Antibody Fv variants against a Pseudomonas DUF3892 protein

The target was a DUF3892 domain-containing protein from Pseudomonas.

Target sequence: MADVAVTCVTKPNVNSAHEHITHLGNPTAGWKWTREQVIQSIDAKSNTFYVQDPASGKKAYIGVVRENGKAAYLRTYADGQWNNNLLSLNQCPLG

Starting Fv, with heavy chain (HC) and light chain (LC) each numbered sequentially: VH: QVQLVQSGAEVKKPGASVKVSCKASGYTFTNYKMHWVRQAPGQGLEWIGYIKPKNGDTYYNQKFKNRVTMTRDTSTSTAYMELSRLRSEDTAVYYCARFINLWLTEDSLNAIWGQGTTLTVSS VL: DIQMTQSPSSLSASVGDRVTITCKASQSLNPDSPNEINWYQQKPGKAPKLLIYAGAFLESGVPSRFSGSGSGTDFTLTISPVQAEDFATYYCQQLNDLPYTFGAGTKLELK

Predicted complex (target, then binder):
């Protein structure tokens, strides 16, 4: 099973909500994808993505949120509940 | 327009060397690895290695170690692959290529292949 | 080195058919990165043409009748429906671990 760790996100500023995350990546592993590419990969079941909680070591998996009238976006969940672990990640490098 | 243009066909005898060129245009040559791939007649694709044009670092498939040398000239945006101690089984079409990598952003570049350079090694 | 075992080596199909080509990696791909499996089409005398990159993404200008999927060690290219211009040889390639190996190819022929 290909559990892919996400260690960075791109958003307009530190206070941006999940809907404004445009990219997800892991610079140490050498990848950065657009939100749409990650969504497509999740939908195709090609990869699973997670954020690791540094304190507990537990994985929060990334799911696709689809709401009426909104573009799809990404959010972490654990124990059947959405949470905010993506928002705590550092900005992805620009290049 | 982005393209990779390779040098022309070569005929060589066993034991000789060949140097194939690949001139890049339409993109920033130093920002992307240049890969070399060959294909013997009727056979599949075989990856030879890459060069990073920015610093000249290379990685060679161990099958070709000690026989292949990749270089580049950043002033002419040209990559080179030299294969030495040629044998008849080195007869193939040799391609240069820029691959897509996992750094996929709005600025990500398409894959581009050169037209191929036919090498014939015969006595 | 990761070997990519591609099957079948050849197959025949008619225009309109659904065709599935598989590649199997000899060991797990690097788990720190998403699967980077590329699929290429090649016609005689021509350079390979990228169809699918990173497992599932269409290259610009490639028709949606081509699709890629798979995870772990098992990856597939699907062509549905097959068109007259699709008769060619198809290669997979993994770019997760050096050296970047190709499958041996699958020749798709008109039945």
């Amino acid at each position: 099973m290909a559990d892919v760790a996400v260690t960075c996100v791109t958003k307009p500023n530190v206070n941006s909500a999940h809907e404004h995350i445009t990219h997800l990546g892991n610079p140490t592993a050498g990848w950065k994808w657009t939100r749409e590419q990650v969504i497509q990969s999740i939908d195709a079941k090609s990869n699973t993505f997670y954020v690791q909680d540094p304190a507990s070591g537990k994985k929060a998996y990334i799911g696709v949120v689809r709401e009426n009238g909104k573009a799809a976006y990404l959010r972490t969940y654990a124990d059947g509940q959405w949470n905010n672990n993506l928002l705590s990640l550092n900005q992805c490098p620009l290049g | 327009q982005v393209q990779l243009v390779q040098s022309g066909a070569e005929v060589k005898k066993p034991g000789a060397s060949v140097k194939v060129s690949c001139k890049a245009s339409g993109y920033t040559f130093t920002n992307y690895k240049m890969h070399w791939v060959r294909q013997a007649p009727g056979q599949g694709l075989e990856w030879i290695g890459y060069i990073k044009p920015k610093n000249g670092d290379t990685y060679y498939n161990q099958k070709f170690k000690n026989r292949v040398t990749m270089t580049r000239d950043t002033s002419t945006s040209t990559a080179y692959m030299e294969l030495s101690r040629l044998r008849s089984e080195d007869t193939a079409v040799y391609y240069c290529a820029r691959f897509i990598n996992l750094w996929l952003t709005e600025d990500s570049l398409n894959a581009i292949w050169g037209q191929g350079t036919t090498l014939t090694v015969s006595s | 080195d990761i070997q990519m075992t591609q099957s079948p080596s050849s197959l025949s199909a008619s225009v309109g058919d659904r065709v599935t080509i598989t590649c199997k990696a000899s060991q797990s791909l690097n788990p720190d990165s998403p699967n980077e499996i590329n699929w290429y089409q090649q016609k005689p005398g021509k350079a390979p043409k990228l169809l699918i990159y990173a497992g599932a993404f269409l290259e610009s200008g490639v028709p949606s009748r081509f699709s890629g999927s798979g995870s772990g060690t098992d990856f597939t290219l699907t062509i549905s429906p097959v068109q007259a211009e699709d008769f060619a040889t198809y290669y997979c390639q993994q770019l997760n671990d050096l050296p970047y190996t190709f499958g041996a190819g699958t020749k798709l022929e008109l039945k």

Nothing was measured in the lab: the structures were computed, and each effect was judged by how a prediction model rated the interface.

Round 1. Changing LC glutamate 59 to tyrosine, in CDR-L2, was predicted to be helpful. Neither side chain kept a consistent contact with the target, so the local interactions did not explain the gain. Elsewhere, HC Leu104 began to pack against target Lys32 and Thr34, which may have reflected a small shift in how the Fv sat. This variant replaced the starting design as the template for further changes.

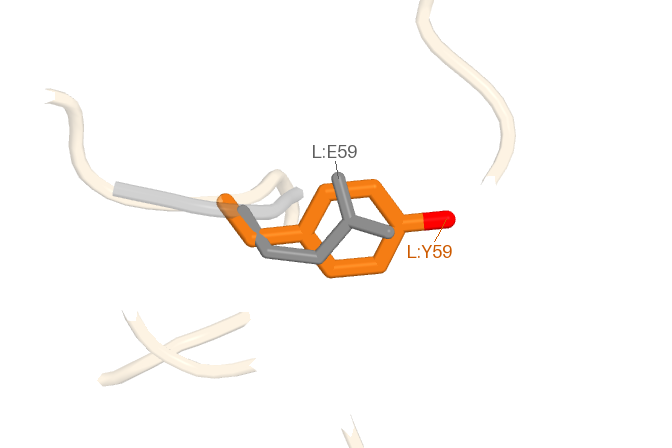
LC glutamate 59 (gray) to tyrosine (orange), with no target residue, blue in these close-ups, near enough to be drawn. Each close-up shows one of several predicted models, with close polar atoms joined by dashes; only those that persist from model to model count as bonds in the text.

Round 2. With LC serine 33 changed to leucine, in CDR-L1, predicted affinity rose. The serine had hydrogen-bonded to the backbone of target Ala29, whereas the leucine lay against both Ala29 and Trp31. Covering a methyl group and an indole ring was probably worth more than a polar bond that water could also supply. LC Pro31 also came to rest on target Ala2, while HC Leu104 gave up its new packing on target Lys32 and Thr34. The leucine was kept.

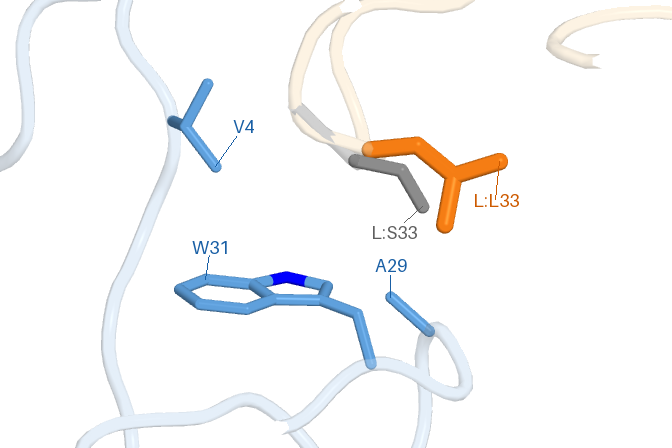
LC serine 33 to leucine, beside target Val4, Ala29 and Trp31.

Round 3. Changing LC phenylalanine 57 to tyrosine, in CDR-L2, was computed to be strongly unfavorable. The phenyl ring had rested against target Trp33 and the helical residues Gln37 and Gln40. With one hydroxyl added, the Fv could no longer be placed reliably on the target, so there were no new contacts to read. The site may have lacked either room or a bonding partner for that hydroxyl. The template retained phenylalanine.

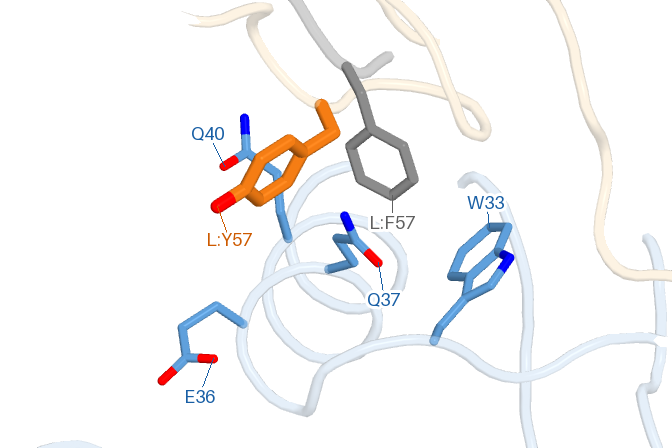
LC phenylalanine 57 to tyrosine, with target Trp33, Glu36, Gln37 and Gln40.

Round 4. LC proline 34 to asparagine, in CDR-L1, was predicted to be very harmful. The proline had nestled against target Val4, Trp31 and Trp33, and the variant yielded no trustworthy model of the complex. Proline rings stack well on aromatic faces and also restrict the backbone, so the change plausibly cost both a nonpolar fit and the shape of the loop. It was discarded.

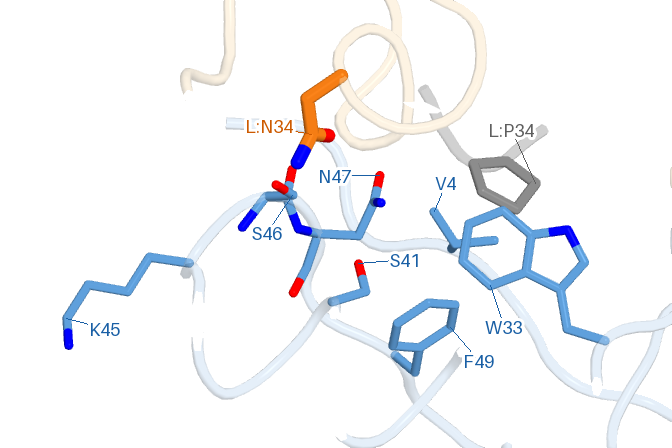
LC proline 34 to asparagine, overlaid on the template's pose, with target residues including Val4, Trp33, Asn47 and Phe49.

Round 5. When LC proline 34 was changed to tyrosine, predicted affinity fell steeply. Again no dependable binding arrangement emerged. An aromatic ring might seem a good partner for the target's Trp31 and Trp33, but tyrosine is much larger than proline and does not constrain the backbone in the same way. Proline stayed in the template.

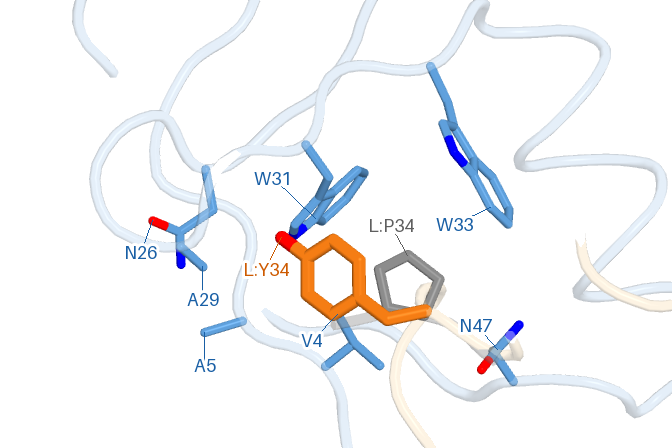
LC proline 34 to tyrosine, superimposed on the template's pose, with target residues including Val4, Asn26, Trp31 and Trp33.

Round 6. Changing LC glycine 55 to valine, in CDR-L2, was predicted to be beneficial. The glycine had made no lasting contact, while the valine reached target Ser46, in the loop just after the helix. The likeliest reading was that a small branched side chain added packing where there had been none, although it may also have stiffened the CDR. Valine joined the template.

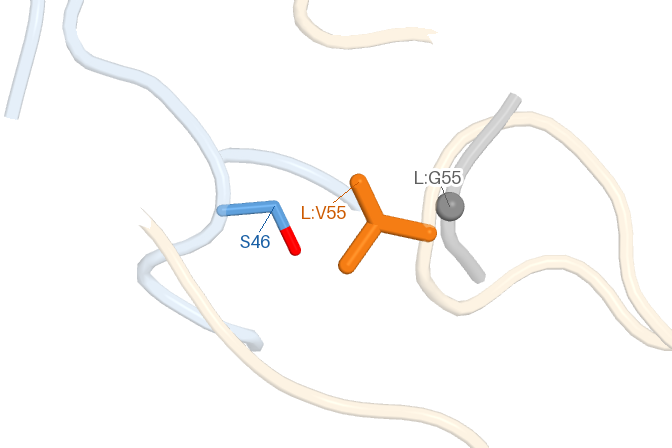
LC glycine 55 to valine, next to target Ser46.

Round 7. HC leucine 102 to tryptophan, in CDR-H3, was combined with LC proline 34 to glutamine, and the pair was computed to be highly unfavorable. Both original residues had packed against target Trp31 and Trp33, and the leucine had also formed a main-chain hydrogen bond with the backbone of target Lys32. The variant could not be positioned with any certainty. Because both changes altered the cover over the same aromatic patch, the loss could not be apportioned between them. Neither was carried forward.

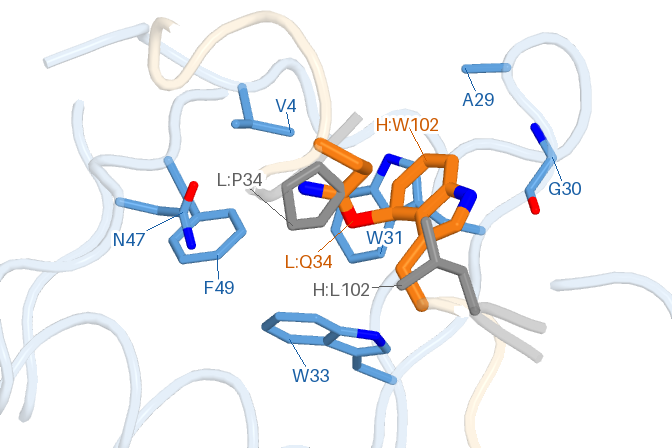
HC leucine 102 to tryptophan and LC proline 34 to glutamine, overlaid on the template's pose, with target residues including Val4, Trp31 and Trp33.

Round 8. LC phenylalanine 57 to serine was predicted to be severely deleterious. The serine hydrogen-bonded to target Gln40, but the ring's packing across Trp33, Gln37 and Gln40 was gone. New contacts from LC Pro34 to target Phe49, LC Asn35 to target Asn47 and LC Tyr53 to target Gln37 did not compensate. Taken with the tyrosine result, this suggested a site closely matched to an unsubstituted phenyl ring. The template was left alone.

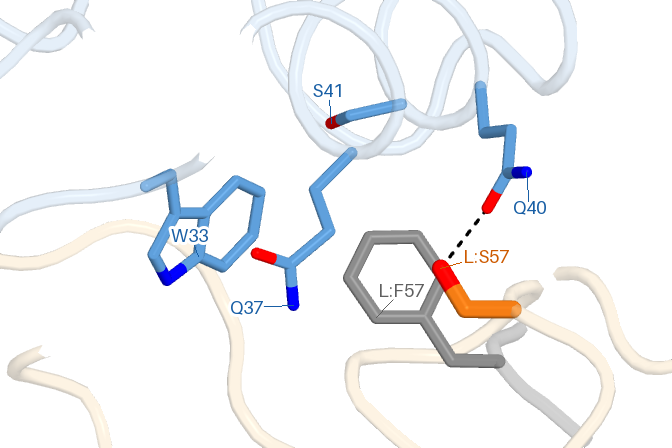
LC phenylalanine 57 to serine, with target Trp33, Gln37, Gln40 and Ser41.

Round 9. Changing LC leucine 33 to valine was predicted to be neutral. The valine met target Ala29 and Trp31 just as the leucine had, and LC Pro34 picked up a contact with target Phe49. Nonpolar character seemed to matter more here than exact side-chain length. With no clear gain, the template kept leucine.

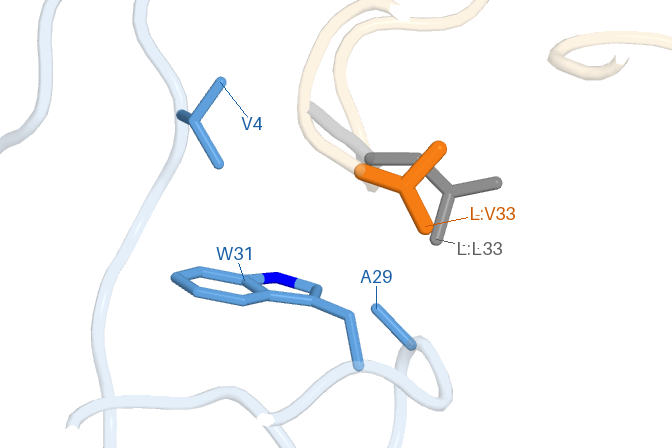
LC leucine 33 to valine, near target Val4, Ala29 and Trp31.

Round 10. After HC threonine 105 was changed to lysine, in CDR-H3, predicted affinity stayed about level. The threonine had only grazed Gly95, the last residue of the target chain, and the longer lysine packed against it. Next door, HC Leu104 gained a hydrogen bond from its backbone to target Lys32 but lost its packing on Trp33. These shifts may have cancelled, or simply counted for little. The lysine was not adopted.

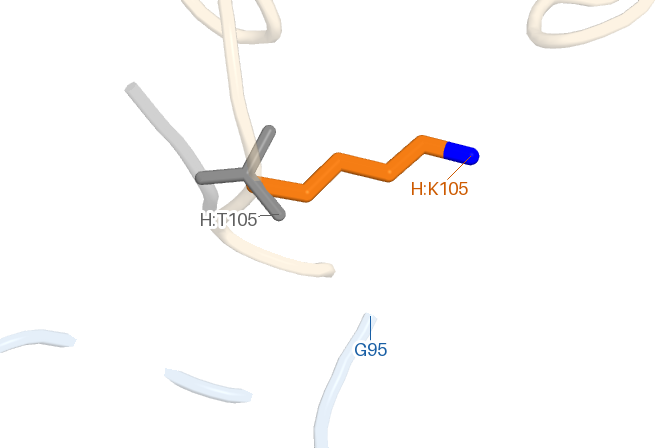
HC threonine 105 to lysine, beside target Gly95.

Round 11. HC leucine 104 to aspartate, in CDR-H3, was combined with LC alanine 56 to leucine, in CDR-L2, and the pair was computed to be favorable. The alanine had merely brushed target Gln40, Ala44 and Ser46, whereas the leucine settled against all of them and Ser41, covering the end of the helix. HC Asp104, by contrast, hardly reached target Lys32, losing the earlier backbone pairing there and the packing on Lys32 and Trp33. The backbones of LC Asp32 and framework LC Gly70 gained hydrogen bonds to target Trp31 and Ser46, respectively, while LC Val55 lost its contact with that serine. The contacts made LC Leu56 a plausible source of the gain, but neither change was tested alone, so the credit belonged to the pair. Both entered the template.

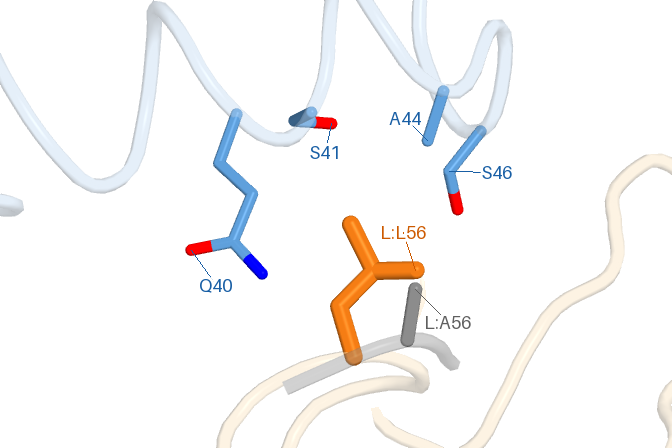
LC alanine 56 to leucine, with target Gln40, Ser41, Ala44 and Ser46.

Round 12. Changing LC proline 31 to valine, in CDR-L1, was predicted to be harmful. The proline had only skimmed target Ala2, Asp3 and Val4, and the valine actually packed against Ala2, so the contacts did not account for the loss. Proline may have served mainly to hold the loop in shape, and it remained in the template.

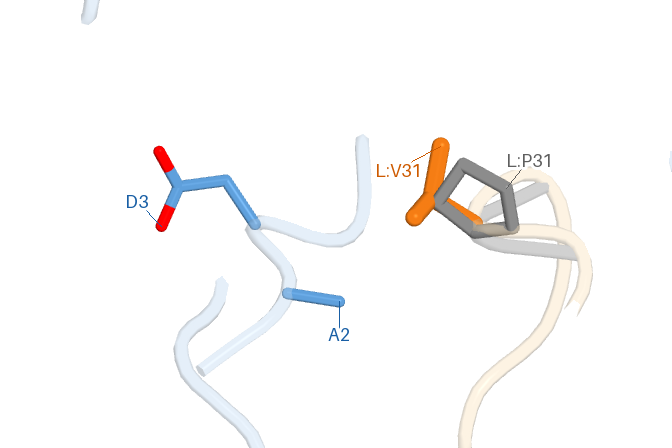
LC proline 31 to valine, next to target Ala2 and Asp3.

Round 13. With LC leucine 56 changed to tyrosine, predicted affinity fell sharply. The tyrosine still lay against target Ala44 and Ser46 but no longer engaged Gln40 or Ser41. A long, flat ring probably could not follow the helix surface as the branched leucine had. The change was dropped.

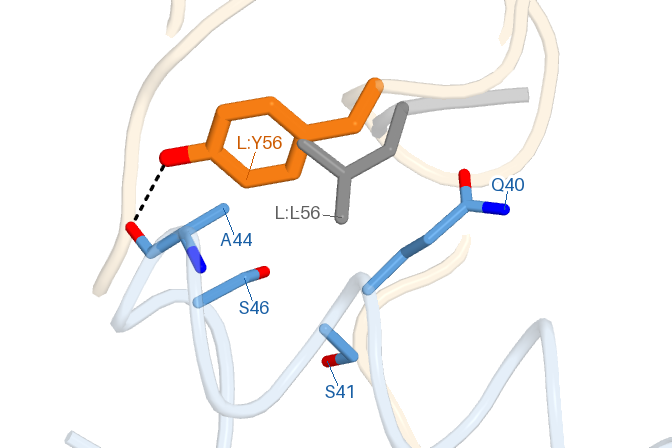
LC leucine 56 to tyrosine, alongside target Gln40, Ser41, Ala44 and Ser46.

Round 14. HC leucine 102 to tyrosine and LC proline 34 to isoleucine, made together, were predicted to be strongly deleterious. HC Tyr102 kept only a glancing contact with target Lys32 and Trp33, without the leucine's backbone hydrogen bond or its packing on the tryptophans. LC Ile34 still met target Val4, Trp31 and Trp33, but its neighbors loosened: LC Asp32 and Leu33 lost their hold on target Trp31, and LC Asn35 its bond to target Asn47. A new backbone pairing between LC Pro31 and target Asp3 did not make up for this. Both loops appeared to have shifted, though either change could have been responsible. The template stood.

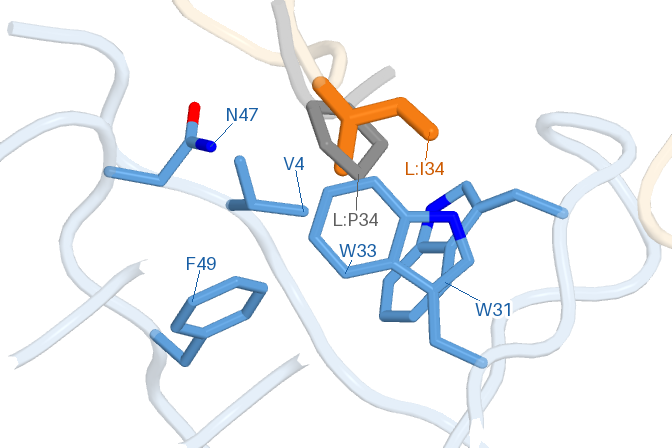
LC proline 34 to isoleucine, with target Val4, Trp31, Trp33, Asn47 and Phe49.

Round 15. LC proline 34 to glycine was computed to be very unfavorable. The ring that had fitted against target Val4, Trp31 and Trp33 was gone, and no reliable complex was predicted. Since tiny, polar and aromatic replacements had each fared badly on their own, the position probably depended on proline's particular combination of shape and rigidity. Glycine was not kept.

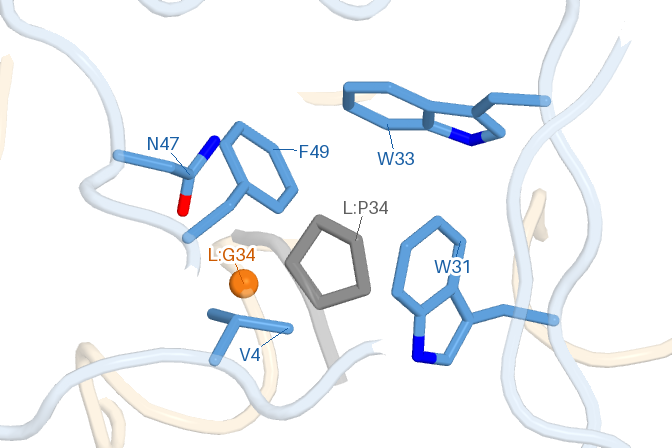
LC proline 34 to glycine, placed on the template's pose, with target Val4, Trp31, Trp33, Asn47 and Phe49.

The best design of the series was the template from round 11, carrying HC Asp104 and LC Leu33, Val55, Leu56 and Tyr59. Its predicted affinity was far above that of the starting design, and its interface was modelled with confidence.

Final sequence: VH: QVQLVQSGAEVKKPGASVKVSCKASGYTFTNYKMHWVRQAPGQGLEWIGYIKPKNGDTYYNQKFKNRVTMTRDTSTSTAYMELSRLRSEDTAVYYCARFINLWDTEDSLNAIWGQGTTLTVSS VL: DIQMTQSPSSLSASVGDRVTITCKASQSLNPDLPNEINWYQQKPGKAPKLLIYAVLFLYSGVPSRFSGSGSGTDFTLTISPVQAEDFATYYCQQLNDLPYTFGAGTKLELK

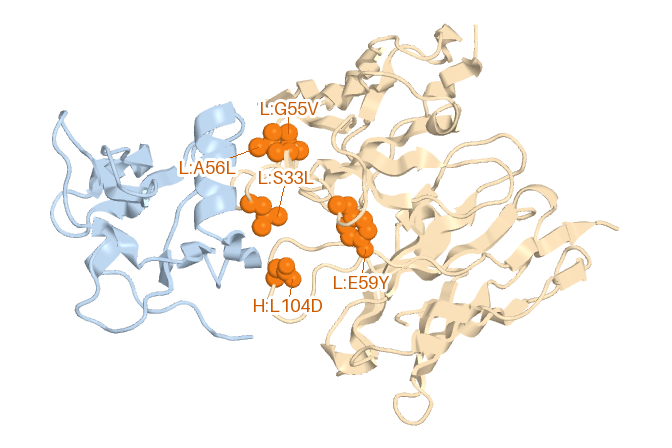
The whole final complex, with the target pale blue, the Fv pale orange and the side chains that differ from the start as orange spheres.

Overall, the predictions favored close nonpolar cover over the target strand bearing Trp31 and Trp33. HC Leu102 and LC Pro34 each touched both indoles, with LC Ala54 also against Trp33 and HC Trp103 spanning the strand and target Pro27, Pro93 and Gly95. At LC 33 an aliphatic residue was preferred to serine, with leucine and valine about equal. Along the target helix, the predictions favored phenylalanine at LC 57 and leucine at LC 56, the latter introduced alongside HC Asp104. Hydrogen bonds involving backbone atoms framed this core, linking HC Leu102 to target Lys32, LC Asp32 to target Trp31, and LC Asn35 and Gly70 to the target's Ser46–Asn47 loop. LC Pro31, Val55 and Tyr59 were also favored, despite little direct contact in the final model, while HC 105 accepted threonine or lysine. The predictions argued against replacing LC Pro34, against tyrosine at LC 56 or 57, and against trading the LC 57 ring for a small polar side chain. Large aromatics at HC 102 also looked risky, although they were only tried together with the loss of LC Pro34.